# Mutating an antibody Fv against a *Succinatimonas* anti-sigma factor antagonist

Target, the anti-sigma factor antagonist: MKITPENFEKYTILTVEGRVDATTAETFYTQTAEFLEKDNKPLLLDFSNLEYISSAGLRSVLKIAKNCQTKHLFFACFALQKPVADVFKFSGFNTIIKIFADKDSAIASLTC

Starting Fv, numbered sequentially within VH and VL: VH: EVQLQQSGPELVKPGASVKVSCKASGYSGAFFYTYWVKQNHGESLEWIAYIDNFIDKIFYNQKFQGKATVTLDKSSSTAFMHLNSLTSEDSAVYYCARYDDAFQFWGQGTLVTVSA VL: QAVVTQESALTTSPGETVTLTCRSSTGAVGGGRFFNWVQEKPDHLFSGLIGVPNVRAPGVPARFSGSLTGDKAVLTITGAQTEDEAIYFCALGYVGQTVFGGGTKLTVL

Predicted structure:
């Protein structure tokens, strides 16, 4: 599991690659939380290279979303692969987290 | 090790109510789903309700709408199911289960017997 | 409302590969719909085998595996053992719905 940051003036994009499962979910949360604390900007997660997410991974994403909400910062995920999108739908997670089809759609939503 | 301890057997008359408890111990994380399941005569399984702790919603099987009410006390890790207006058809073993990617943990079952 | 159908009984021998099937009356699976597999051993011993998206629960032996083809979920036991004699339930789940099959009694002789 690898996280690659892109820090822009008005937001941060984190590209998440590989698997967010029981063995990697805490690392995913800790690294993402560190970027959020350091930059204190709207946060977008690029899931285009995320192949798998477990319930532990979903809990980590929820914790990140709640941190953003407490800070009044925009948070969204985008470009989910079908297997991951199906897990989000099964859990109902897509009803409480903003999810966009692509990067451009997610960035466009920041201005609304 | 995670254990789910359910309350003891209930013997009640028709028209009564029962409240079944299910306490989780040995678990340090949150569960996404808490299920209640009815087993008729030791054979078929039928879901009654589940609590989705991820989105904070409760879902009921339409068949049990109005019959069952479920709650979760997160501070004590104890789930509850209340069954009202009992009839002989409600006599069964009732299980709680905690779901986290799978039905990982099951209670020992609570026998409910409704007899005149 | 969906109906989930399983074989009522199967017989196998130690060391053999056996497959248990599970079908939904509502057709192909996807879009947040998953099958779970649960084992009931004698004296009300329930345990989860396979969960979402198709993952063995912690502590489940590697001989158990799940697969999905269209509207059919398959539980495969590769090299069945005598302790695998049990009743196996599948459950079709998605948000707000969970439907158990009737269960398959597996005998290992």
């Amino acid at each position: 599991m690898k996280i690659t940051p892109e820090n822009f003036e008005k937001y941060t994009i984190l590209t998440v690659e590989g698997r967010v499962d029981a063995t990697t979910a805490e690392t995913f949360y800790t690294q993402t939380a560190e970027f959020l604390e350091k930059d204190n900007k709207p946060l977008l997660l690029d899931f285009s290279n995320l192949e798998y997410i477990s319930s532990a991974g979903l809990r980590s994403v929820l914790k990140i979303a709640k941190n953003c909400q407490t800070k009044h910062l925009f948070f969204a995920c985008f470009a989910l692969q079908k297997p991951v999108a199906d897990v989000f739908k099964f859990s109902g997670f897509n009803t409480i987290i903003k999810i966009f089809a692509d990067k451009d759609s997610a960035i466009a939503s920041l201005t609304c | 090790e995670v254990q789910l301890q359910q309350s003891g057997p209930e013997l009640v008359k028709p028209g009564a109510s029962v409240k079944v408890s299910c306490k989780a111990s040995g678990y340090s994380g949150a569960f996404f789903y808490t299920y209640w399941v009815k087993q008729n005569h030791g054979e078929s399984l039928e879901w009654i309700a589940y609590i989705d702790n991820f989105i904070d919603k409760i879902f009921y099987n339409q068949k049990f709408q109005g019959k069952a009410t479920v709650t979760l006390d997160k501070s004590s890790s104890t789930a509850f199911m209340h069954l009202n207006s009992l009839t002989s058809e409600d006599s069964a073993v009732y299980y709680c289960a905690r779901y986290d990617d799978a039905f990982q943990f099951w209670g020992q079952g609570t026998l409910v017997t409704v007899s005149a | 409302q969906a109906v989930v159908t399983q074989e009522s009984a199967l017989t196998t021998s130690p060391g053999e590969t056996v497959t248990l099937t599970c079908r939904s009356s509502t057709g192909a699976v996807g879009g947040g719909r998953f099958f779970n597999w649960v084992q009931e051993k004698p004296d009300h011993l329930f345990s989860g085998l396979i969960g979402v998206p198709n993952v063995r629960a912690p502590g489940v032996p590697a001989r158990f595996s799940g697969s999905l083809t269209g509207d059919k979920a398959v539980l495969t036991i590769t090299g069945a053992q005598t302790e695998d004699e049990a009743i196996y339930f599948c459950a079709l789940g998605y948000v707000g719905q969970t439907v158990f099959g009737g269960g398959t009694k597996l005998t290992v002789l």

All structures and binding effects described here are computed predictions, untested by experiment.

## 1. VH D100N/D101Q

With VH D100N/D101Q, the modelled interface deteriorated sharply. Both CDR-H3 aspartates had hydrogen-bonded to target S55, and D100 also formed a salt bridge with target R59. The variant could not be placed reliably. Amides cannot form salt bridges, a plausible cause, although the two mutations were not separated.

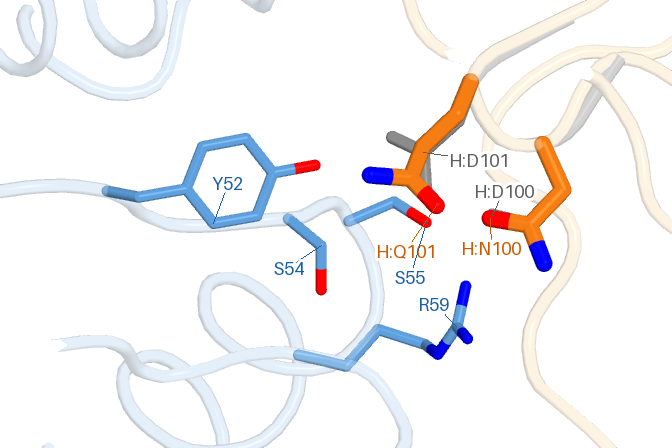
VH D100N/D101Q overlaid on the earlier pose near target S55 and R59, with old side chains gray, new ones orange and target residues blue. Here and below, any dashes link polar atoms that lie close in one sampled model; the discussion ignores those that don't recur across predictions.

## 2. VL Y94D

The modelled interface deteriorated under VL Y94D. This CDR-L3 tyrosine had only grazed target F90, yet the variant's pose was uncertain. A carboxylate may be poorly tolerated beside that nonpolar ring.

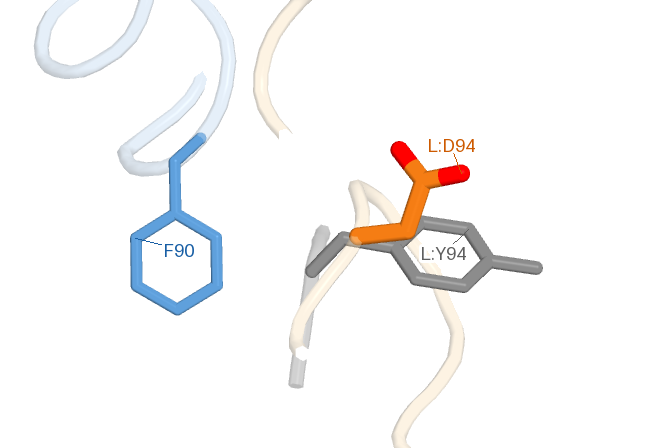
VL Y94D beside target F90.

## 3. VH Y99A

VH Y99A caused a large deterioration in the modelled interface. The CDR-H3 tyrosine had packed against target F90, and no dependable pose emerged without it. Alanine's methyl group was probably too small to replace that aromatic surface.

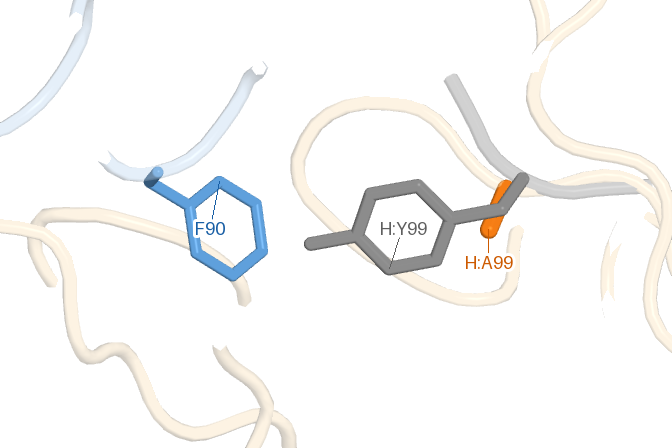
VH Y99A overlaid on the earlier pose beside target F90.

## 4. VH I55L and VL P53I

When VH I55L accompanied VL P53I, the modelled interface deteriorated greatly. I55 in CDR-H2 had rested on target G92 and I96, and P53 in CDR-L2 on target Y52 and V87. Both replacements were hydrophobic, yet the pose became uncertain, suggesting that shape mattered at one or both sites.

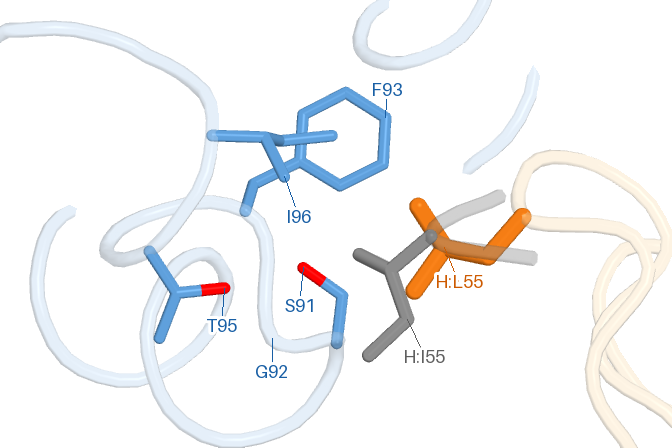
VH I55L near target G92, F93 and I96.

## 5. VH Y33R

VH Y33R improved the modelled interface substantially and became the baseline. The CDR-H1 tyrosine had merely brushed target F90 and S91, whereas arginine packed against F90 and hydrogen-bonded to its backbone. Its long, flexible side chain apparently supplied both a packing surface and a donor able to reach the carbonyl.

Elsewhere, VH F54 gained packing on target S55, while VH D100 lost its hydrogen bond to that serine. VH F32 left target L58, and VL V55 left target Y52.

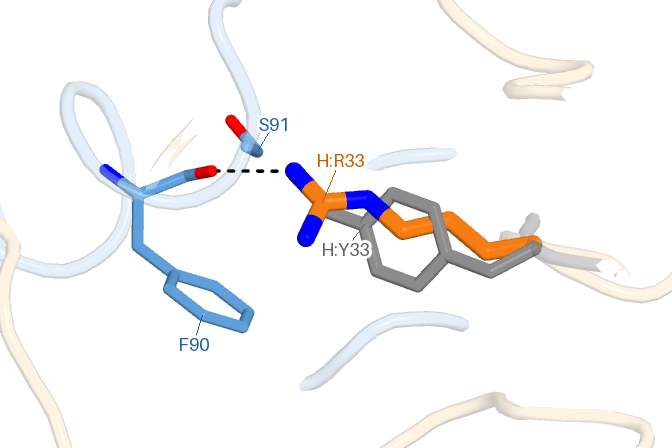
VH Y33R beside target F90 and S91.

## 6. VL G32A

Adding a methyl group through VL G32A made the modelled interface deteriorate markedly. The CDR-L1 glycine had lain lightly against target D86, K89 and F90; alanine grazed only the first two. VL P53 gained packing on target V87, but VL F34 lost it, and VH F54 left target L62. The loop may need glycine's small size or backbone freedom.

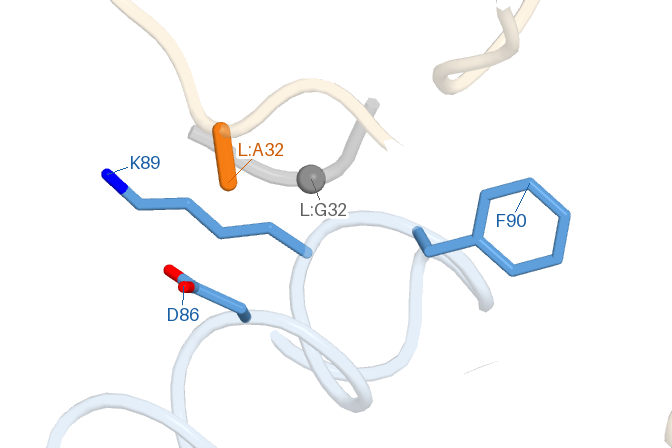
VL G32A near target D86, K89 and F90.

## 7. VL G93L

A large deterioration of the modelled interface followed VL G93L. The CDR-L3 glycine had just reached target F90, but leucine found no lasting contact. The pose shifted, and VH A30 lost its backbone hydrogen bond to target R59. In this setting, the extra bulk apparently was not accommodated.

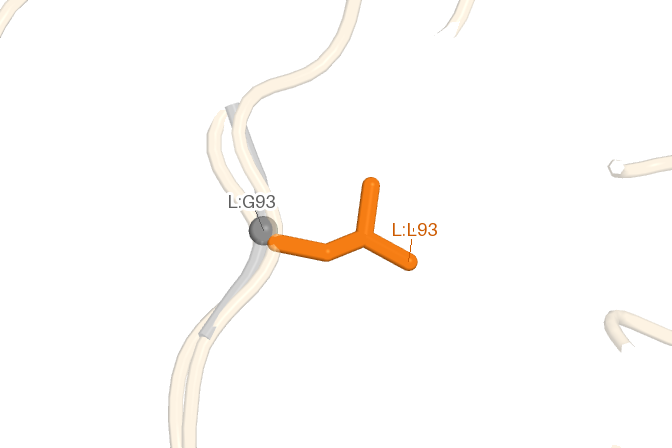
VL G93L with the old binder overlaid on the new pose and no target residue near enough to draw.

## 8. VH F32V/I55W

The modelled interface deteriorated severely with VH F32V/I55W. In the baseline, F32 in CDR-H1 packed against target F90 and S91, and I55 against target G92 and I96. The variant had no reliable pose. Tryptophan may have crowded the site that isoleucine filled, though the valine could also have contributed.

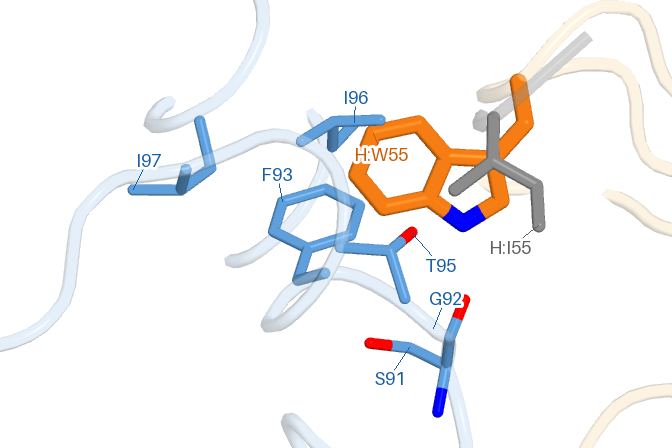
VH I55W overlaid on the earlier pose near target G92, F93 and I96.

## 9. VH D52S and VL Y94I

Pairing VH D52S with VL Y94I led the modelled interface to deteriorate considerably. Like their predecessors, the CDR-H2 serine only skimmed target S91 and the isoleucine only skimmed target F90. The contacts did not explain the loss.

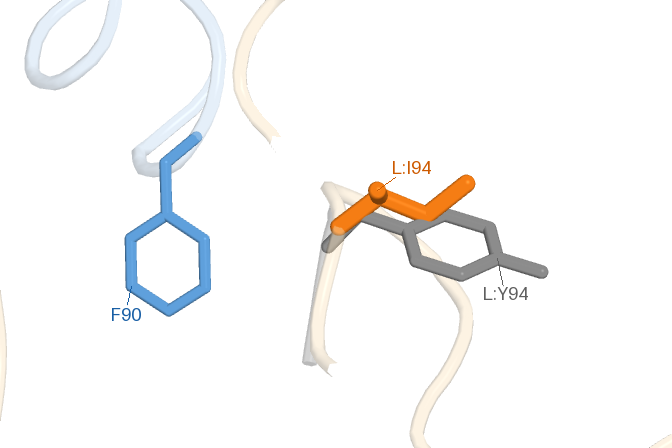
VL Y94I beside target F90.

## 10. VH D52N

Under VH D52N, the modelled interface deteriorated. Aspartate had lightly touched target S91, but the Fv now adopted a different pose, with asparagine hydrogen-bonding to the backbone of target L110 and C112. These C-terminal contacts said little about how asparagine would suit the original site.

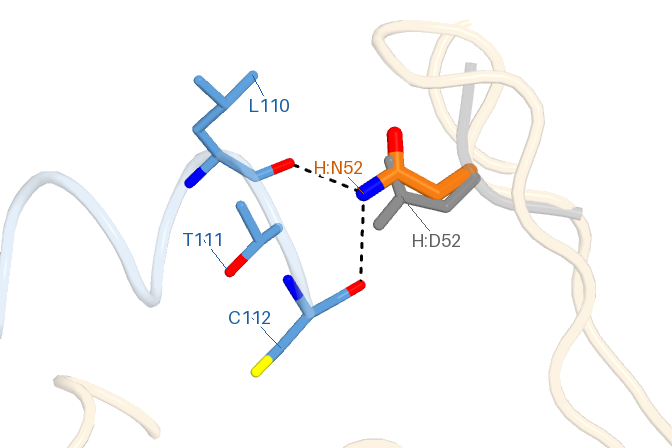
VH D52N near target L110 and C112, with the old binder overlaid on the new pose.

## 11. VH D100S and VL G32A

VH D100S together with VL G32A made the modelled interface deteriorate steeply. Serine could not reproduce the salt bridge to target R59, and alanine again replaced the glycine near target D86, K89 and F90. No trustworthy pose resulted. Because G32A had been damaging alone, the cost of D100S remained unknown.

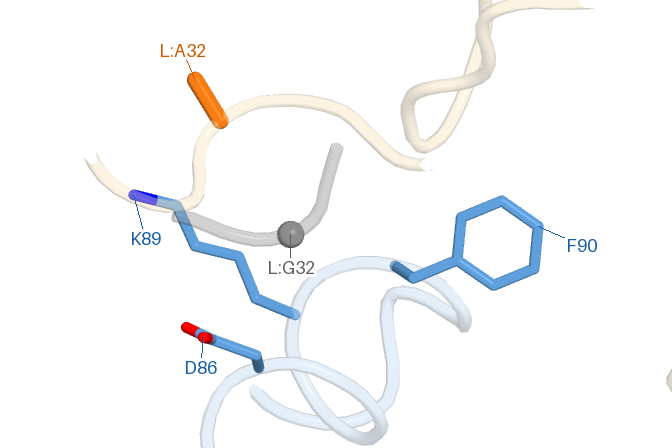
VL G32A overlaid on the earlier pose near target D86, K89 and F90.

## 12. VL G31L/F34Y

With VL G31L/F34Y, the modelled interface again deteriorated heavily. In CDR-L1, G31 had skirted target K82, D86 and K89, while F34 packed against target D86, V87 and F90. The variant's placement was uncertain. Leucine may have suited its charged surroundings poorly, or the added hydroxyl may have disturbed the ring's packing.

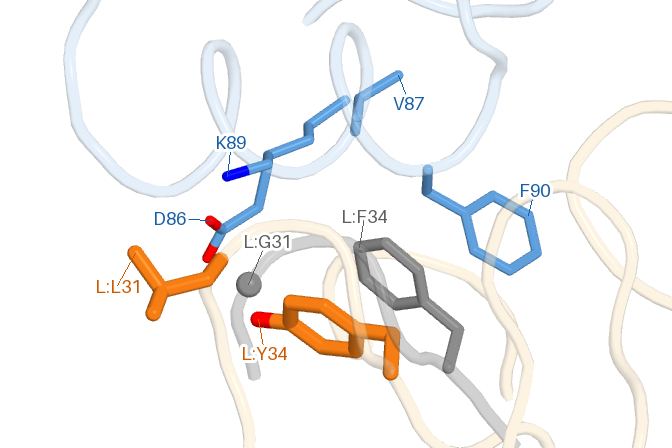
VL G31L/F34Y near target D86, V87, K89 and F90.

## 13. VL P53N/Y94T

VL P53N/Y94T left the modelled interface essentially unchanged, and the baseline was retained. Proline's packing on target Y52 gave way to light asparagine contacts with target Y52, P83 and V87. Threonine grazed target F90 as tyrosine had, and VH I55 gained packing on target F93. Neither original side chain seemed indispensable.

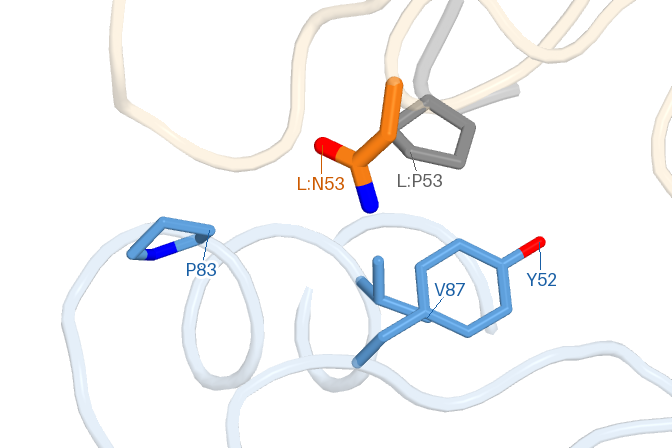
VL P53N near target Y52, P83 and V87.

## 14. VH F32E and VL G31D

The modelled interface improved with VH F32E and VL G31D, and both entered the baseline. Glutamate exchanged phenylalanine's packing on target F90 and S91 for a hydrogen bond to target S55. Where glycine had made only glancing contacts, aspartate packed against target K89 and formed a salt bridge with it, while its backbone hydrogen-bonded to target D86.

VH D100 also gained packing on target S55, and VH D101 a backbone hydrogen bond to it. These gains presumably outweighed repulsion between VL D31 and target D86, but neither mutation could be credited alone.

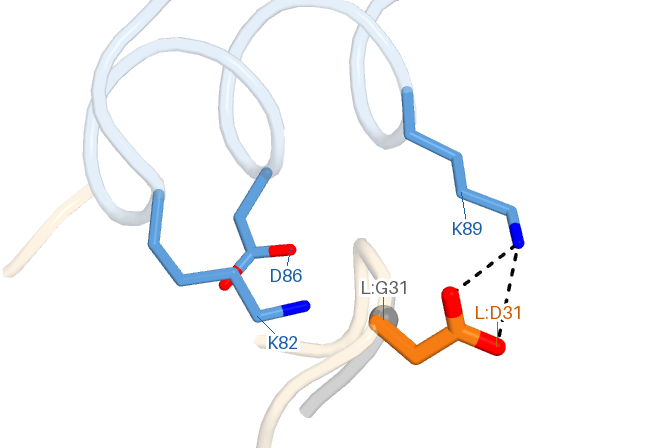
VL G31D near target K82, D86 and K89.

## 15. VH R33L and VL G93L

Combining VH R33L with VL G93L produced a major deterioration of the modelled interface. Arginine had packed against target F90 and bonded to its backbone, while glycine had only brushed it. The pose became unreliable. Leucine's side chain cannot donate that hydrogen bond, a likely cost, although G93L may have contributed.

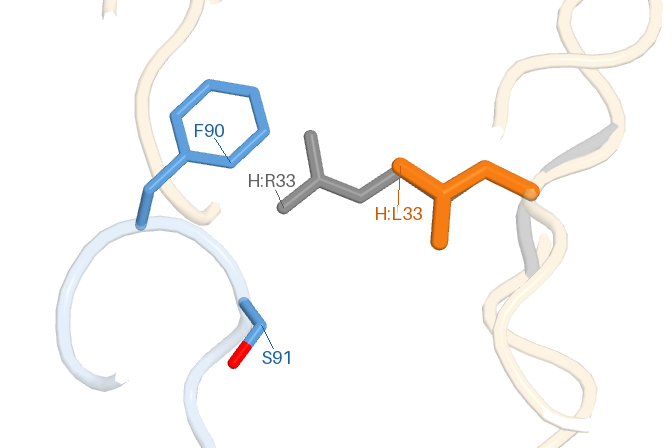
VH R33L overlaid on the earlier pose near target F90 and S91.

## 16. VH A30F

After VH A30F, the modelled interface was about the same, so alanine stayed. This CDR-H1 position kept its backbone hydrogen bond to target R59, and the new ring added packing against that arginine. The main chain, rather than the side chain, seemed to supply the useful interaction.

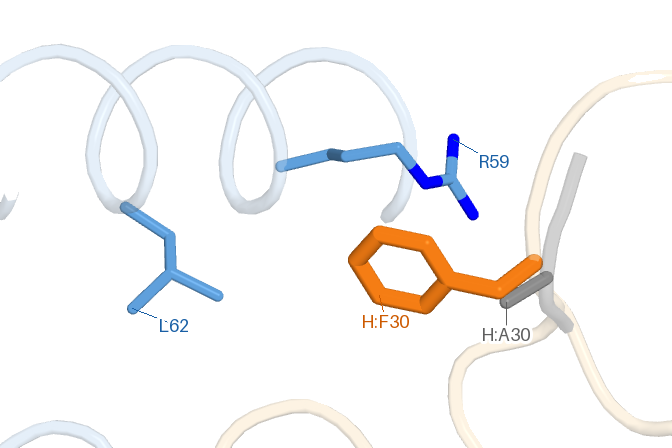
VH A30F near target R59 and L62.

## 17. VH D52N and VL G93L

Introduced together, VH D52N and VL G93L improved the modelled interface and were carried forward. Both positions had previously made only faint contacts. Now asparagine, which unlike aspartate can donate a side-chain hydrogen bond, bonded to the backbone of target S91, and leucine packed against target F90. VH F54 gained packing on target S91, and VL V95 on target F90.

Each mutation had been unfavorable alone, but on a baseline lacking VH F32E and VL G31D. The reversal could therefore reflect cooperation between them, the changed background, or both.

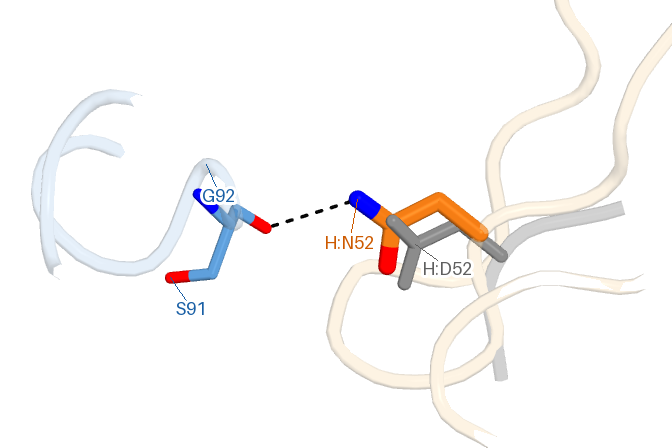
VH D52N near target S91 and G92.

## The resulting design and the target's preferences

The best design carried VH F32E/Y33R/D52N and VL G31D/G93L. Its modelled interface was confidently placed and greatly improved over the start.

Final sequence: VH: EVQLQQSGPELVKPGASVKVSCKASGYSGAFERTYWVKQNHGESLEWIAYINNFIDKIFYNQKFQGKATVTLDKSSSTAFMHLNSLTSEDSAVYYCARYDDAFQFWGQGTLVTVSA VL: QAVVTQESALTTSPGETVTLTCRSSTGAVGDGRFFNWVQEKPDHLFSGLIGVPNVRAPGVPARFSGSLTGDKAVLTITGAQTEDEAIYFCALLYVGQTVFGGGTKLTVL

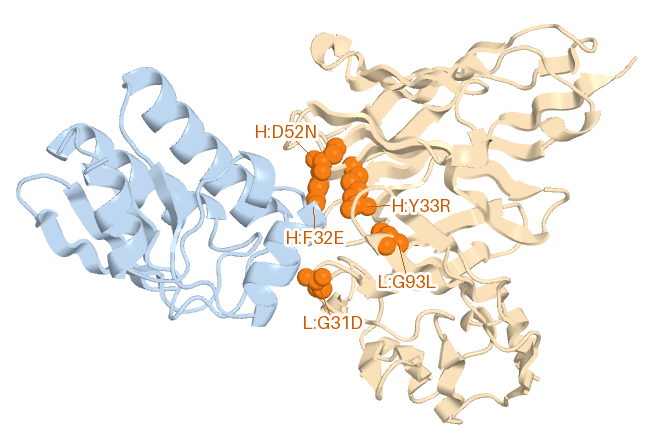
The final complex, with the target pale blue, the binder pale orange and side chains differing from the start as orange spheres.

The predictions favored enclosing target F90 with aromatic and aliphatic groups: VH Y99 and VL F34, V52, L93 and V95. They also favored hydrogen-bond donors for the nearby target backbone, with VH R33 reaching F90 and VH N52 reaching S91. Of these, Y99 and R33 had the clearest support from single mutations. Further hydrophobic packing came from VH F54 on target L58, L62 and F93, and VH I55 on target G92 and I96.

Acidic side chains were favored at the polar flanks: VH E32 and D101 at target S55, VH D100 at target R59, and VL D31 at target K89. The backbone of VH A30 also held target R59.

The models argued against truncating VH Y99, enlarging VL G32 or placing aspartate at VL 94. Less decisively, since these mutations came in pairs, they disfavored neutralizing the CDR-H3 aspartates or replacing VH R33 or I55. VH N52 and VL L93 were favored only together, on the background carrying VH E32 and VL D31.